# Minibinder design against a formylmethanofuran dehydrogenase subunit E domain-containing protein

The target is a formylmethanofuran dehydrogenase subunit E domain-containing protein from unclassified Bacteroidales.

Target sequence: MMVRNGVLSSFLLPETLYAEDVRAMMPSTIERYGIEEWRAIVMTNEIHGHLGIYSTLGAKMGLYALSLLDGEGEPDIESYAGTCPPISCLNDGLQISTGATLGHGLITVLDVAEKRVEAKMTRGGQSLRIALKSEYQQQIRDDIRHGVEQYGHTAPYWTYVRGLAIKYWAEWDRNKIFVVK

Starting binder: MENTYDLQDFLDALPLDYLREIALDDPAAQAILAEIEALADAGDPTISDEAHEKIWRKLSPYYRAGRLPPPP

Modelled complex:
């Protein structure tokens, strides 16, 4: 567990404070991926203002990167996700999971030709470039396209999109969905 | 090379039906819809970074007012 020197002495909110759909998967998800990922995704999406697909992936990517980088503390991040939604939501998860926030001067969003779910992380003289595997990116596209085909852009579609974020949170293992370049 | 996005991916992320309801009596929302429809009708499978950012910036007041569902 990453040690935090913030305002909370521990992070595990009472179950009644979680939305029902999140609470339903809480025990199994914590068992599978650990309390640090649970905390990072919860904190990310509270800052982000909703439960999002790309913000959730950003938290998973940040923790995966930390598990591979030598040293301790906050990495330096170069993000390929741009500044426009939805891909840019990755940046919130990257910042909250690693502590490499804009306010710390530790994240830069690069102006790249193709915005994508990818970031370069540097710590202790080591650099890693991590991207979502293409088959997982394609799965997001297919799942979103299916929702548009089924619901259009109606209120049920946006409920369905939240359901996708829950699915990926619960089912996608941070050690398996990313490629190191 | 020009920065681009897949047009259908862009459209799939937009809150179009909510925006259409707003546009029934909001000329600024009508103009945003017209711009989106022009992009959709142009036959180009991509959208530039500039057009993408412009549309999202124009939607910002509606997001701040709580009138649109959040992006995926």
């Amino acid at each position: 567990m990453m040690v935090r020197n913030g305002v909370l002495s521990s992070f595990l909110l009472p179950e009644t404070l979680y939305a029902e759909d999140v609470r339903a998967m809480m025990p199994s998800t914590i068992e599978r991926y650990g309390i640090e990922e649970w905390r990072a995704i919860v904190m990310t999406n509270e800052i982000h203002g909703h439960l999002g697909i790309y913000s959730t992936l950003g938290a998973k990517m940040g923790l995966y990167a930390l598990s591979l980088l030598d040293g301790e503390g906050e990495p330096d991040i170069e993000s390929y996700a741009g500044t426009c939604p939805p891909i840019s939501c990755l940046n919130d998860g990257l910042q909250i999971s690693t502590g490499a926030t804009l306010g710390h001067g530790l994240i830069t969003v690069l102006d790249v030709a193709e915005k994508r779910v990818e970031a370069k992380m540097t710590r202790g003289g080591q650099s890693l470039r991590i991207a979502l595997k293409s088959e997982y990116q394609q799965q997001i596209r297919d799942d979103i396209r299916h929702g548009v085909e089924q619901y259009g852009h109606t209120a049920p579609y946006w409920t369905y999109v939240r359901g996708l974020a829950i699915k990926y949170w619960a089912e996608w293992d941070r050690n398996k969905i990313f490629v190191v370049k | 090379m020009e920065n681009t996005y897949d047009l259908q991916d862009f459209l799939d992320a937009l809150p179009l039906d909510y925006l259409r309801e707003i546009a029934l009596d909001d000329p600024a929302a009508q103009a945003i819809l017209a711009e989106i429809e022009a992009l959709a009708d142009a036959g180009d499978p991509t959208i530039s970074d500039e057009a993408h950012e412009k549309i999202w910036r124009k939607l910002s007041p509606y997001y701040r007012a709580g009138r649109l569902p959040p992006p995926p």

Every structure and binding outcome here comes from computation, not from experiment.

## The first helix, the tail and the fourth helix

What happens when the binder's Leu11 changes to Thr and Pro72 to Ala? Leu11 grazes the target's His153, while Pro72 rests against Trp158 and Val161 and shares a backbone hydrogen bond with Ile53.

Prediction: This variant binds worse than the starting design, which remains the baseline, or best design so far. Its placement is uncertain. Both changes trim nonpolar side chains, and either could be responsible.

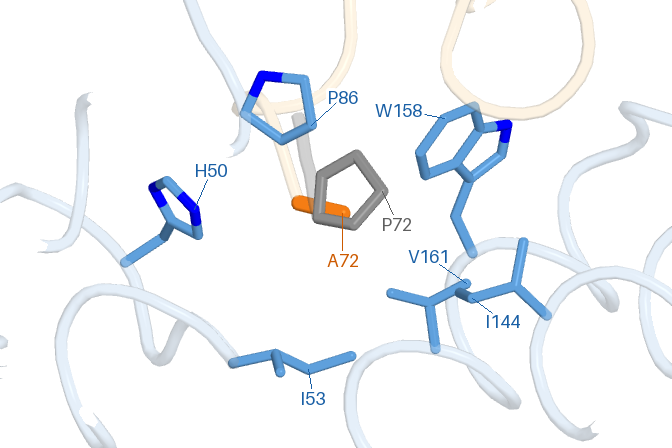
Pro72 to Ala, overlaid on the baseline pose near target Ile53, Trp158 and Val161, with the old side chain gray, the new one orange and target residues blue. Only one of the repeated predictions is pictured each time, with dashes for its possible hydrogen bonds; some don't hold up in repeat predictions, and the text doesn't count them.

How does Asp12 to Tyr fare together with Asp49 to Leu? Asp12 lies against the target's Ile144 and Val148, forms a salt bridge with Arg145 and hydrogen-bonds through its backbone to Tyr157. Asp49 pairs with target Lys115 but sits near the like-charged Asp111.

Prediction: The calculation disfavors the pair and gives no reliable pose. Losing the acids that pair with positive target residues is a plausible cause.

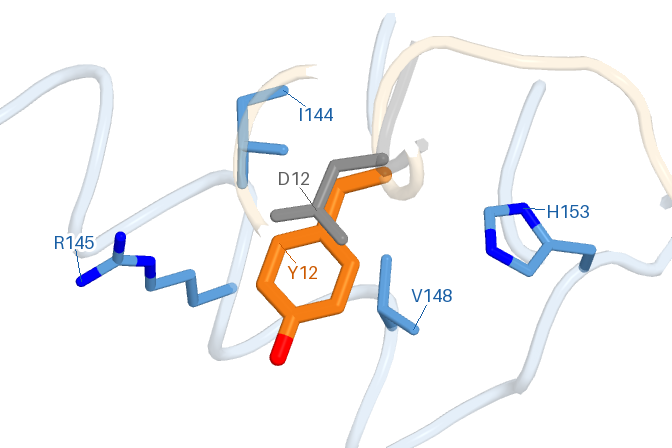
Asp12 to Tyr beside target Ile144, Arg145, Val148 and His153.

What about Asp49 to Glu alone, lengthening the fourth-helix acid that meets target Lys115?

Prediction: Binding is about the same, and the baseline stays. The charge is preserved, but the pose is too uncertain to show whether the salt bridge survives.

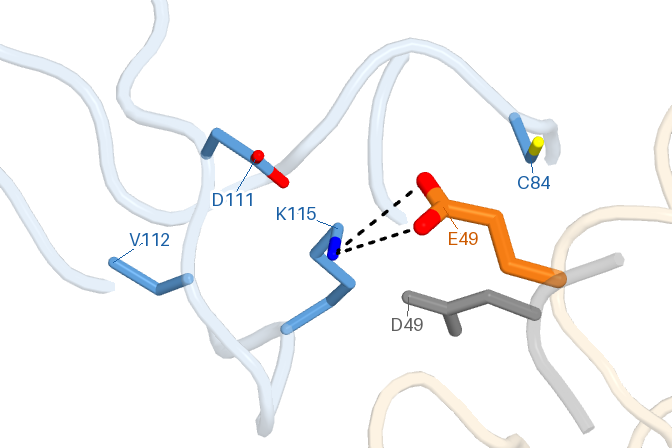
Asp49 to Glu near target Asp111 and Lys115.

What follows from Gln8 to Leu with His52 to Asp? Gln8, in the first helix, leans on the target's Arg145. His52, in the fourth, touches target Cys84 and hydrogen-bonds to the backbone of Pro85.

Prediction: The pair is predicted to boost binding and becomes the baseline. Leu8 stays against Arg145, while Asp52 keeps Cys84 and takes over the Lys115 salt bridge from Asp49. The binder's N-terminal loop also gains contacts. Leucine may suit arginine's hydrocarbon stem, and the acid complements lysine, but neither change can be credited alone.

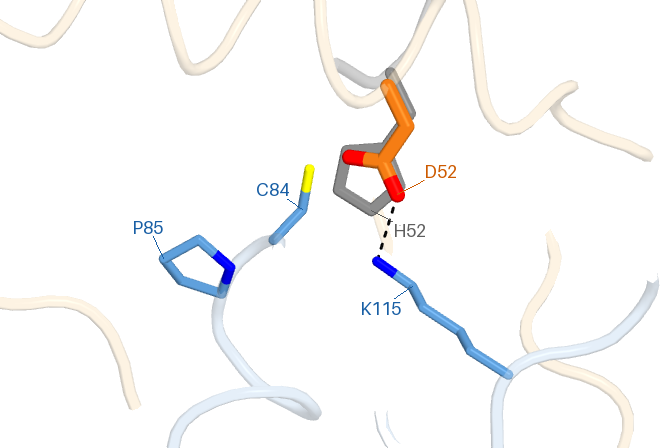
His52 to Asp beside target Cys84, Pro85 and Lys115.

## The N-terminal region and the second helix

What if Glu2 changes to Arg and Leu11 to Ser? Glu2, in the N-terminal loop, only brushes target Arg141, and the backbone of Leu11 now hydrogen-bonds to target His153.

Prediction: A large predicted loss rules this variant out, and no dependable pose emerges. Arg2 might repel Arg141, or a small polar residue at position 11 might weaken the binder's own packing.

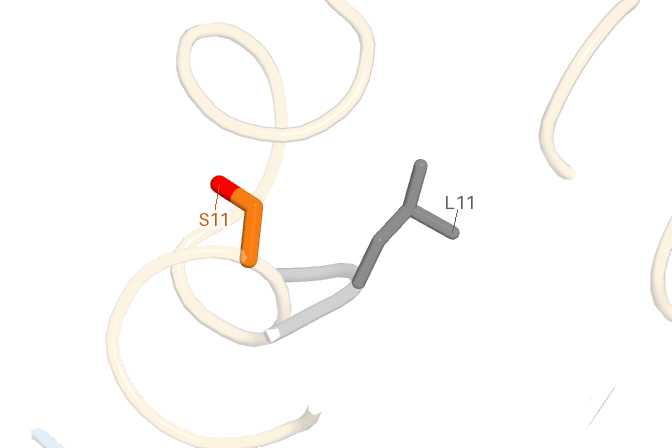
Leu11 to Ser, with no target residue close enough to draw.

How does Glu2 to Pro do by itself, at that same light contact with Arg141?

Prediction: It is expected to reduce affinity, and the binder's position is unclear. So faint a contact does not explain the result, though both Arg and Pro remove a negative charge near Arg141.

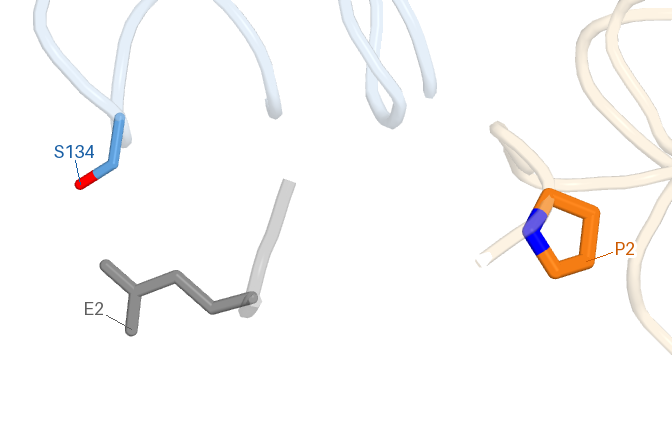
Glu2 to Pro, overlaid on the baseline pose near target Ser134.

What does Asp17 to Glu do? This second-helix residue sits against the target's His153 and Thr154.

Prediction: The calculation finds little difference, so Asp17 stays. Glu keeps both contacts, and the binder's Tyr18 picks up target Ala155. The site appears to accept either length of acid.

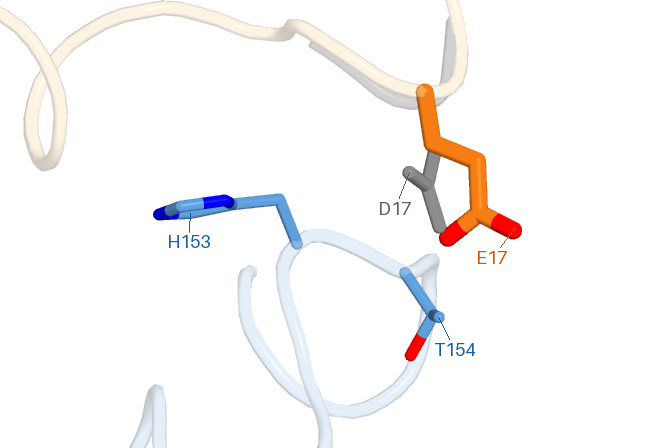
Asp17 to Glu beside target His153 and Thr154.

## Around the target's Cys84 to Pro86 loop

What comes of Ala13 to Ser, where the first helix rests on target Pro86?

Prediction: Ser is predicted to diminish binding sharply, leaving no trustworthy pose. A hydroxyl may be costly to bury against the nonpolar proline ring, and serine also supports a helix less well than alanine.

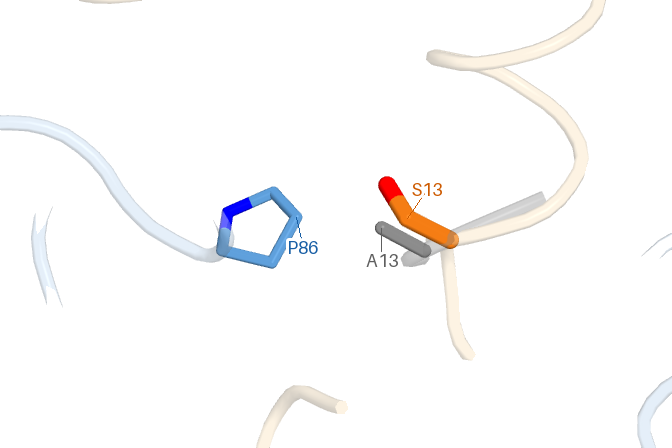
Ala13 to Ser beside target Pro86.

How does Asp52 to Glu compare? Asp52 touches target Cys84 and forms a salt bridge with Lys115.

Prediction: Expected affinity holds level, and Asp52 is retained. Glu makes the same contacts, probably because the flexible lysine can meet either acid.

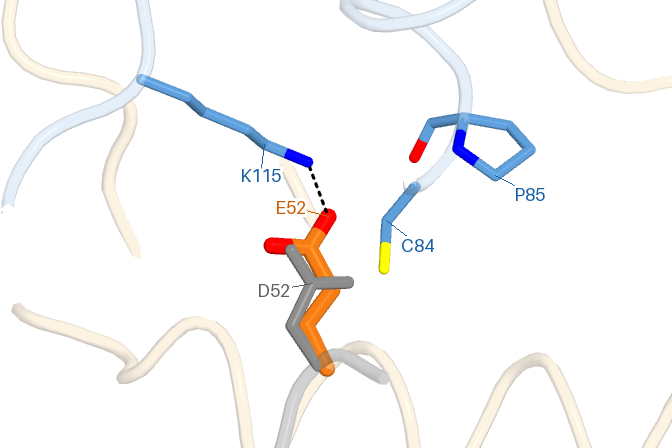
Asp52 to Glu beside target Cys84, Pro85 and Lys115.

And Trp56 to Asn? This fourth-helix tryptophan covers target Cys84 and Pro85 and hydrogen-bonds to the Pro85 backbone.

Prediction: The variant is strongly disfavored by the calculation, which cannot place it reliably. Asn can donate a hydrogen bond, but probably replaces neither the reach nor the broad surface of the indole ring.

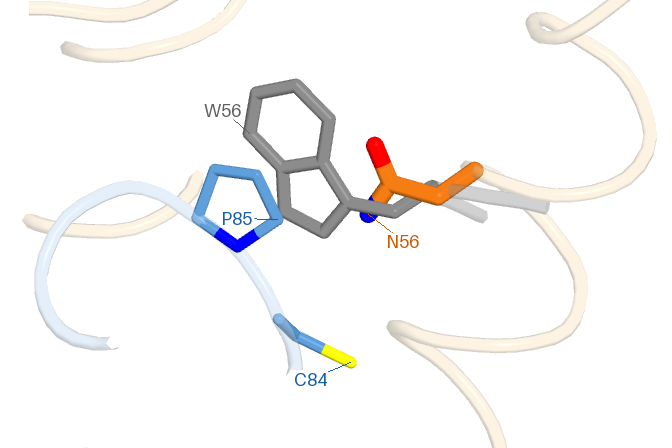
Trp56 to Asn beside target Cys84 and Pro85.

## Beside the target's His153 and Thr154

What if Asp17, which contacts both these target residues, changes to the nonpolar Ile?

Prediction: Ile is predicted to bind worse, with an unresolved pose. The missing charge or the branched shape could be the cause.

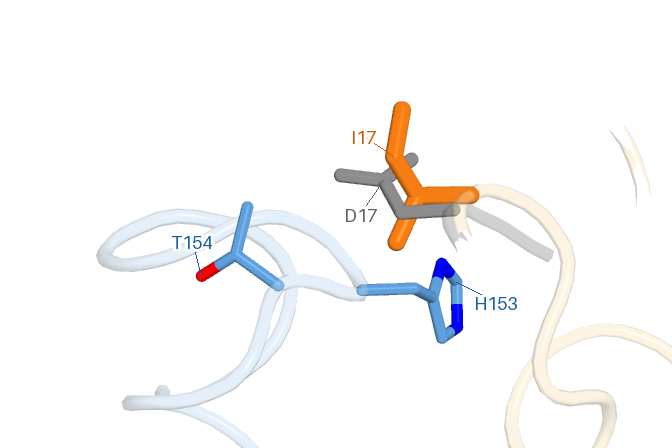
Asp17 to Ile near target His153 and Thr154.

How about Asp17 to Gln, polar but neutral, against the same target residues?

Prediction: This is also a predicted loss without a firm pose. Since the similarly sized Glu is tolerated, negative charge seems to matter here, although no salt bridge is modelled.

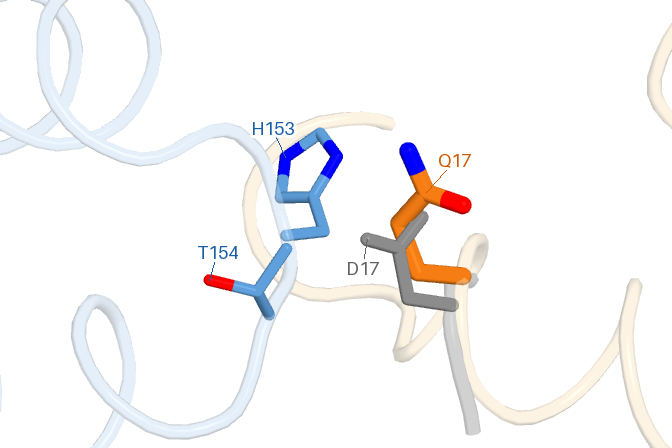
Asp17 to Gln near target His153 and Thr154.

## The tail and the fourth helix

What happens with Pro72 to Phe? The binder's last residue touches target Pro86, Trp158 and Val161, and its backbone hydrogen-bonds to that of Ile53.

Prediction: Phe is expected to enhance affinity and joins the baseline. It keeps those contacts and also reaches Tyr54, Ile144 and Tyr157, while the binder's N-terminal loop gives up some contacts. The larger ring likely fills a hydrophobic pocket that proline only partly occupies.

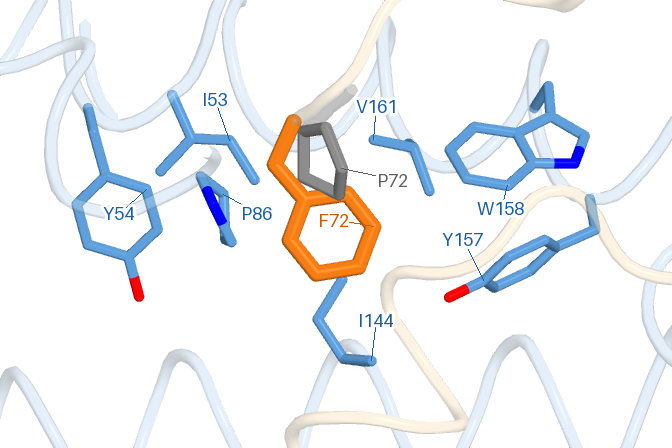
Pro72 to Phe among target Ile53, Tyr54, Pro86, Ile144, Tyr157, Trp158 and Val161.

What does Asp49 to Pro bring? In the current baseline, Asp49 again forms a salt bridge with target Lys115.

Prediction: It brings a predicted gain and is carried forward. Pro49 rests on target Ala113, and the binder's Asn3, Thr4 and Tyr5 gain contacts with target Gln137, Arg141 and Pro86, respectively. Proline may steady the beginning of the fourth helix, while Asp52 probably makes an acid here dispensable.

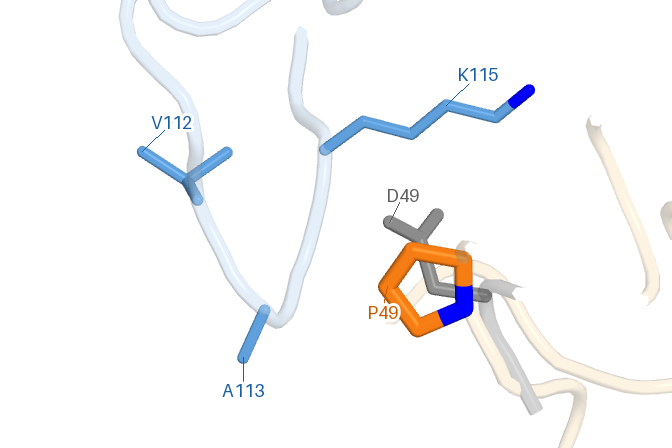
Asp49 to Pro near target Val112, Ala113 and Lys115.

## The first helix and the terminal loops

How does Asp12 to Phe fare? Asp12 forms a salt bridge with target Arg145 and lies against Ile144 and Val148.

Prediction: Phe is predicted to bind far worse. It keeps the packing and adds a backbone hydrogen bond to target His153, but loses the salt bridge. Together with the earlier Tyr variant, this suggests that an aromatic ring cannot replace the charge pairing.

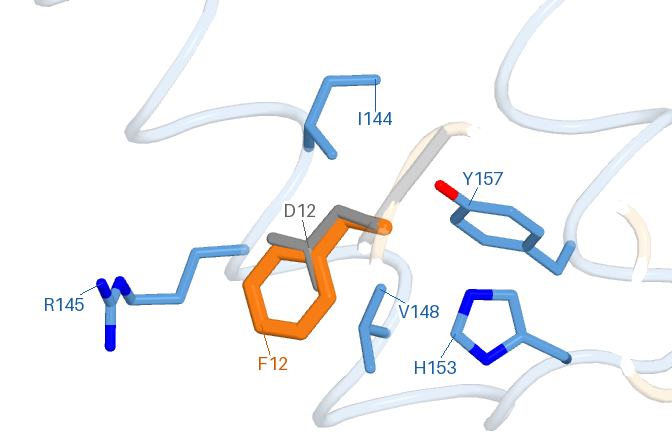
Asp12 to Phe beside target Ile144, Arg145, Val148, His153 and Tyr157.

What about Pro71 to Gln? This tail residue touches target Pro85, and its backbone hydrogen-bonds to His50.

Prediction: The calculation disfavors Gln. Both local contacts persist, but the binder's Leu14 loses its hydrogen bond to target His153, and Tyr18 leaves target Ala155. Proline's rigidity may help hold the wider interface in register.

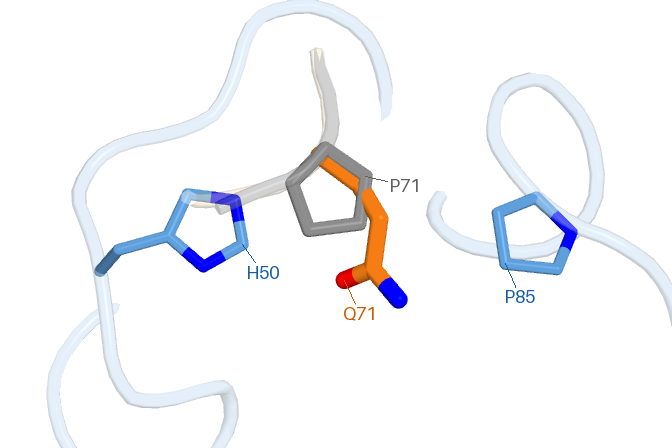
Pro71 to Gln beside target His50 and Pro85.

What follows from Asp9 to Arg, at the first helix's salt bridge with target Arg141?

Prediction: Expected affinity falls steeply. Arg9 sits against Arg141, and the binder's Asn3 and Thr4 lose contacts. Turning attraction into repulsion is the likely reason.

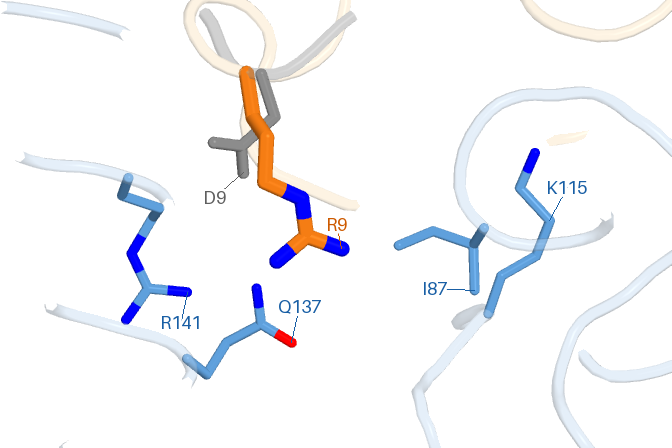
Asp9 to Arg near target Ile87, Lys115, Gln137 and Arg141.

What does Tyr5 to Ile do? Tyr5, in the N-terminal loop, lies against target Pro86, Ile87 and Lys115.

Prediction: Binding is essentially unchanged, so Tyr5 stays. Ile makes no lasting target contact, Asn3 lets go of target Gln137, and Thr4 trades Glu114 and Arg141 for a hydrogen bond to the Ala113 backbone. The loop seems able to settle in more than one way.

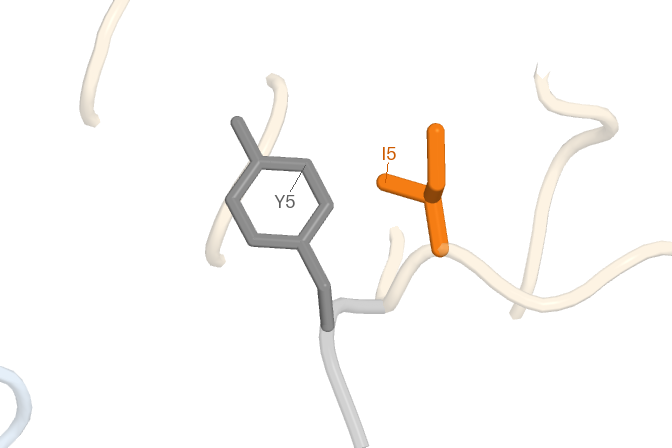
Tyr5 to Ile, with the old binder overlaid on the new pose and no target residue close enough to draw.

## What this target wants from a binder

The best design combines Gln8 to Leu, Asp49 to Pro, His52 to Asp and Pro72 to Phe. It is predicted to bind far better than the start, with a confidently modelled interface.

Final binder: MENTYDLLDFLDALPLDYLREIALDDPAAQAILAEIEALADAGDPTISPEADEKIWRKLSPYYRAGRLPPPF

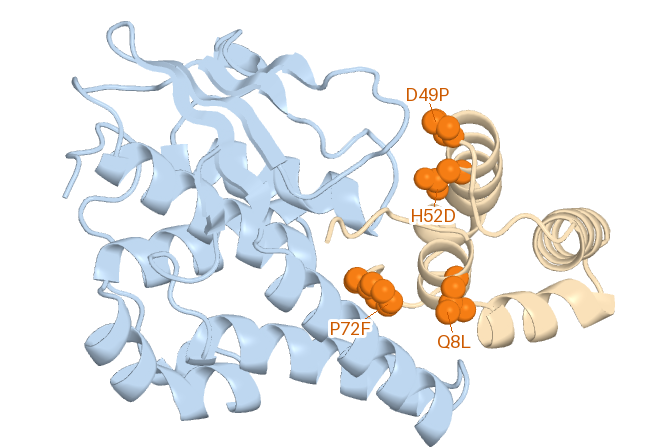
The final complex, with the target pale blue, the binder pale orange and side chains that differ from the start as orange spheres.

The predictions favor acids at binder positions 9 and 12, facing the target's Arg141 and Arg145. Either Asp or Glu serves at 17, beside His153, and at 52, opposite Lys115.

They also favor nonpolar cover for the target's Cys84 to Pro86 loop, supplied by the binder's small Ala13, broad Trp56 and rigid Pro71. At 72, a large hydrophobic ring suits the pocket lined by target Tyr54, Ile144, Tyr157, Trp158 and Val161. Proline is preferred at 49 in a design that already has Asp52. Leu8 is supported only alongside Asp52, while position 5 accepts Tyr or Ile.

The calculations argue against a positive charge at 9, aromatic rings at 12, neutral replacements at 17, and polar substitutes at 13, 56 or 71. Glu2 and Leu11 are best retained, though Leu11 is never changed alone.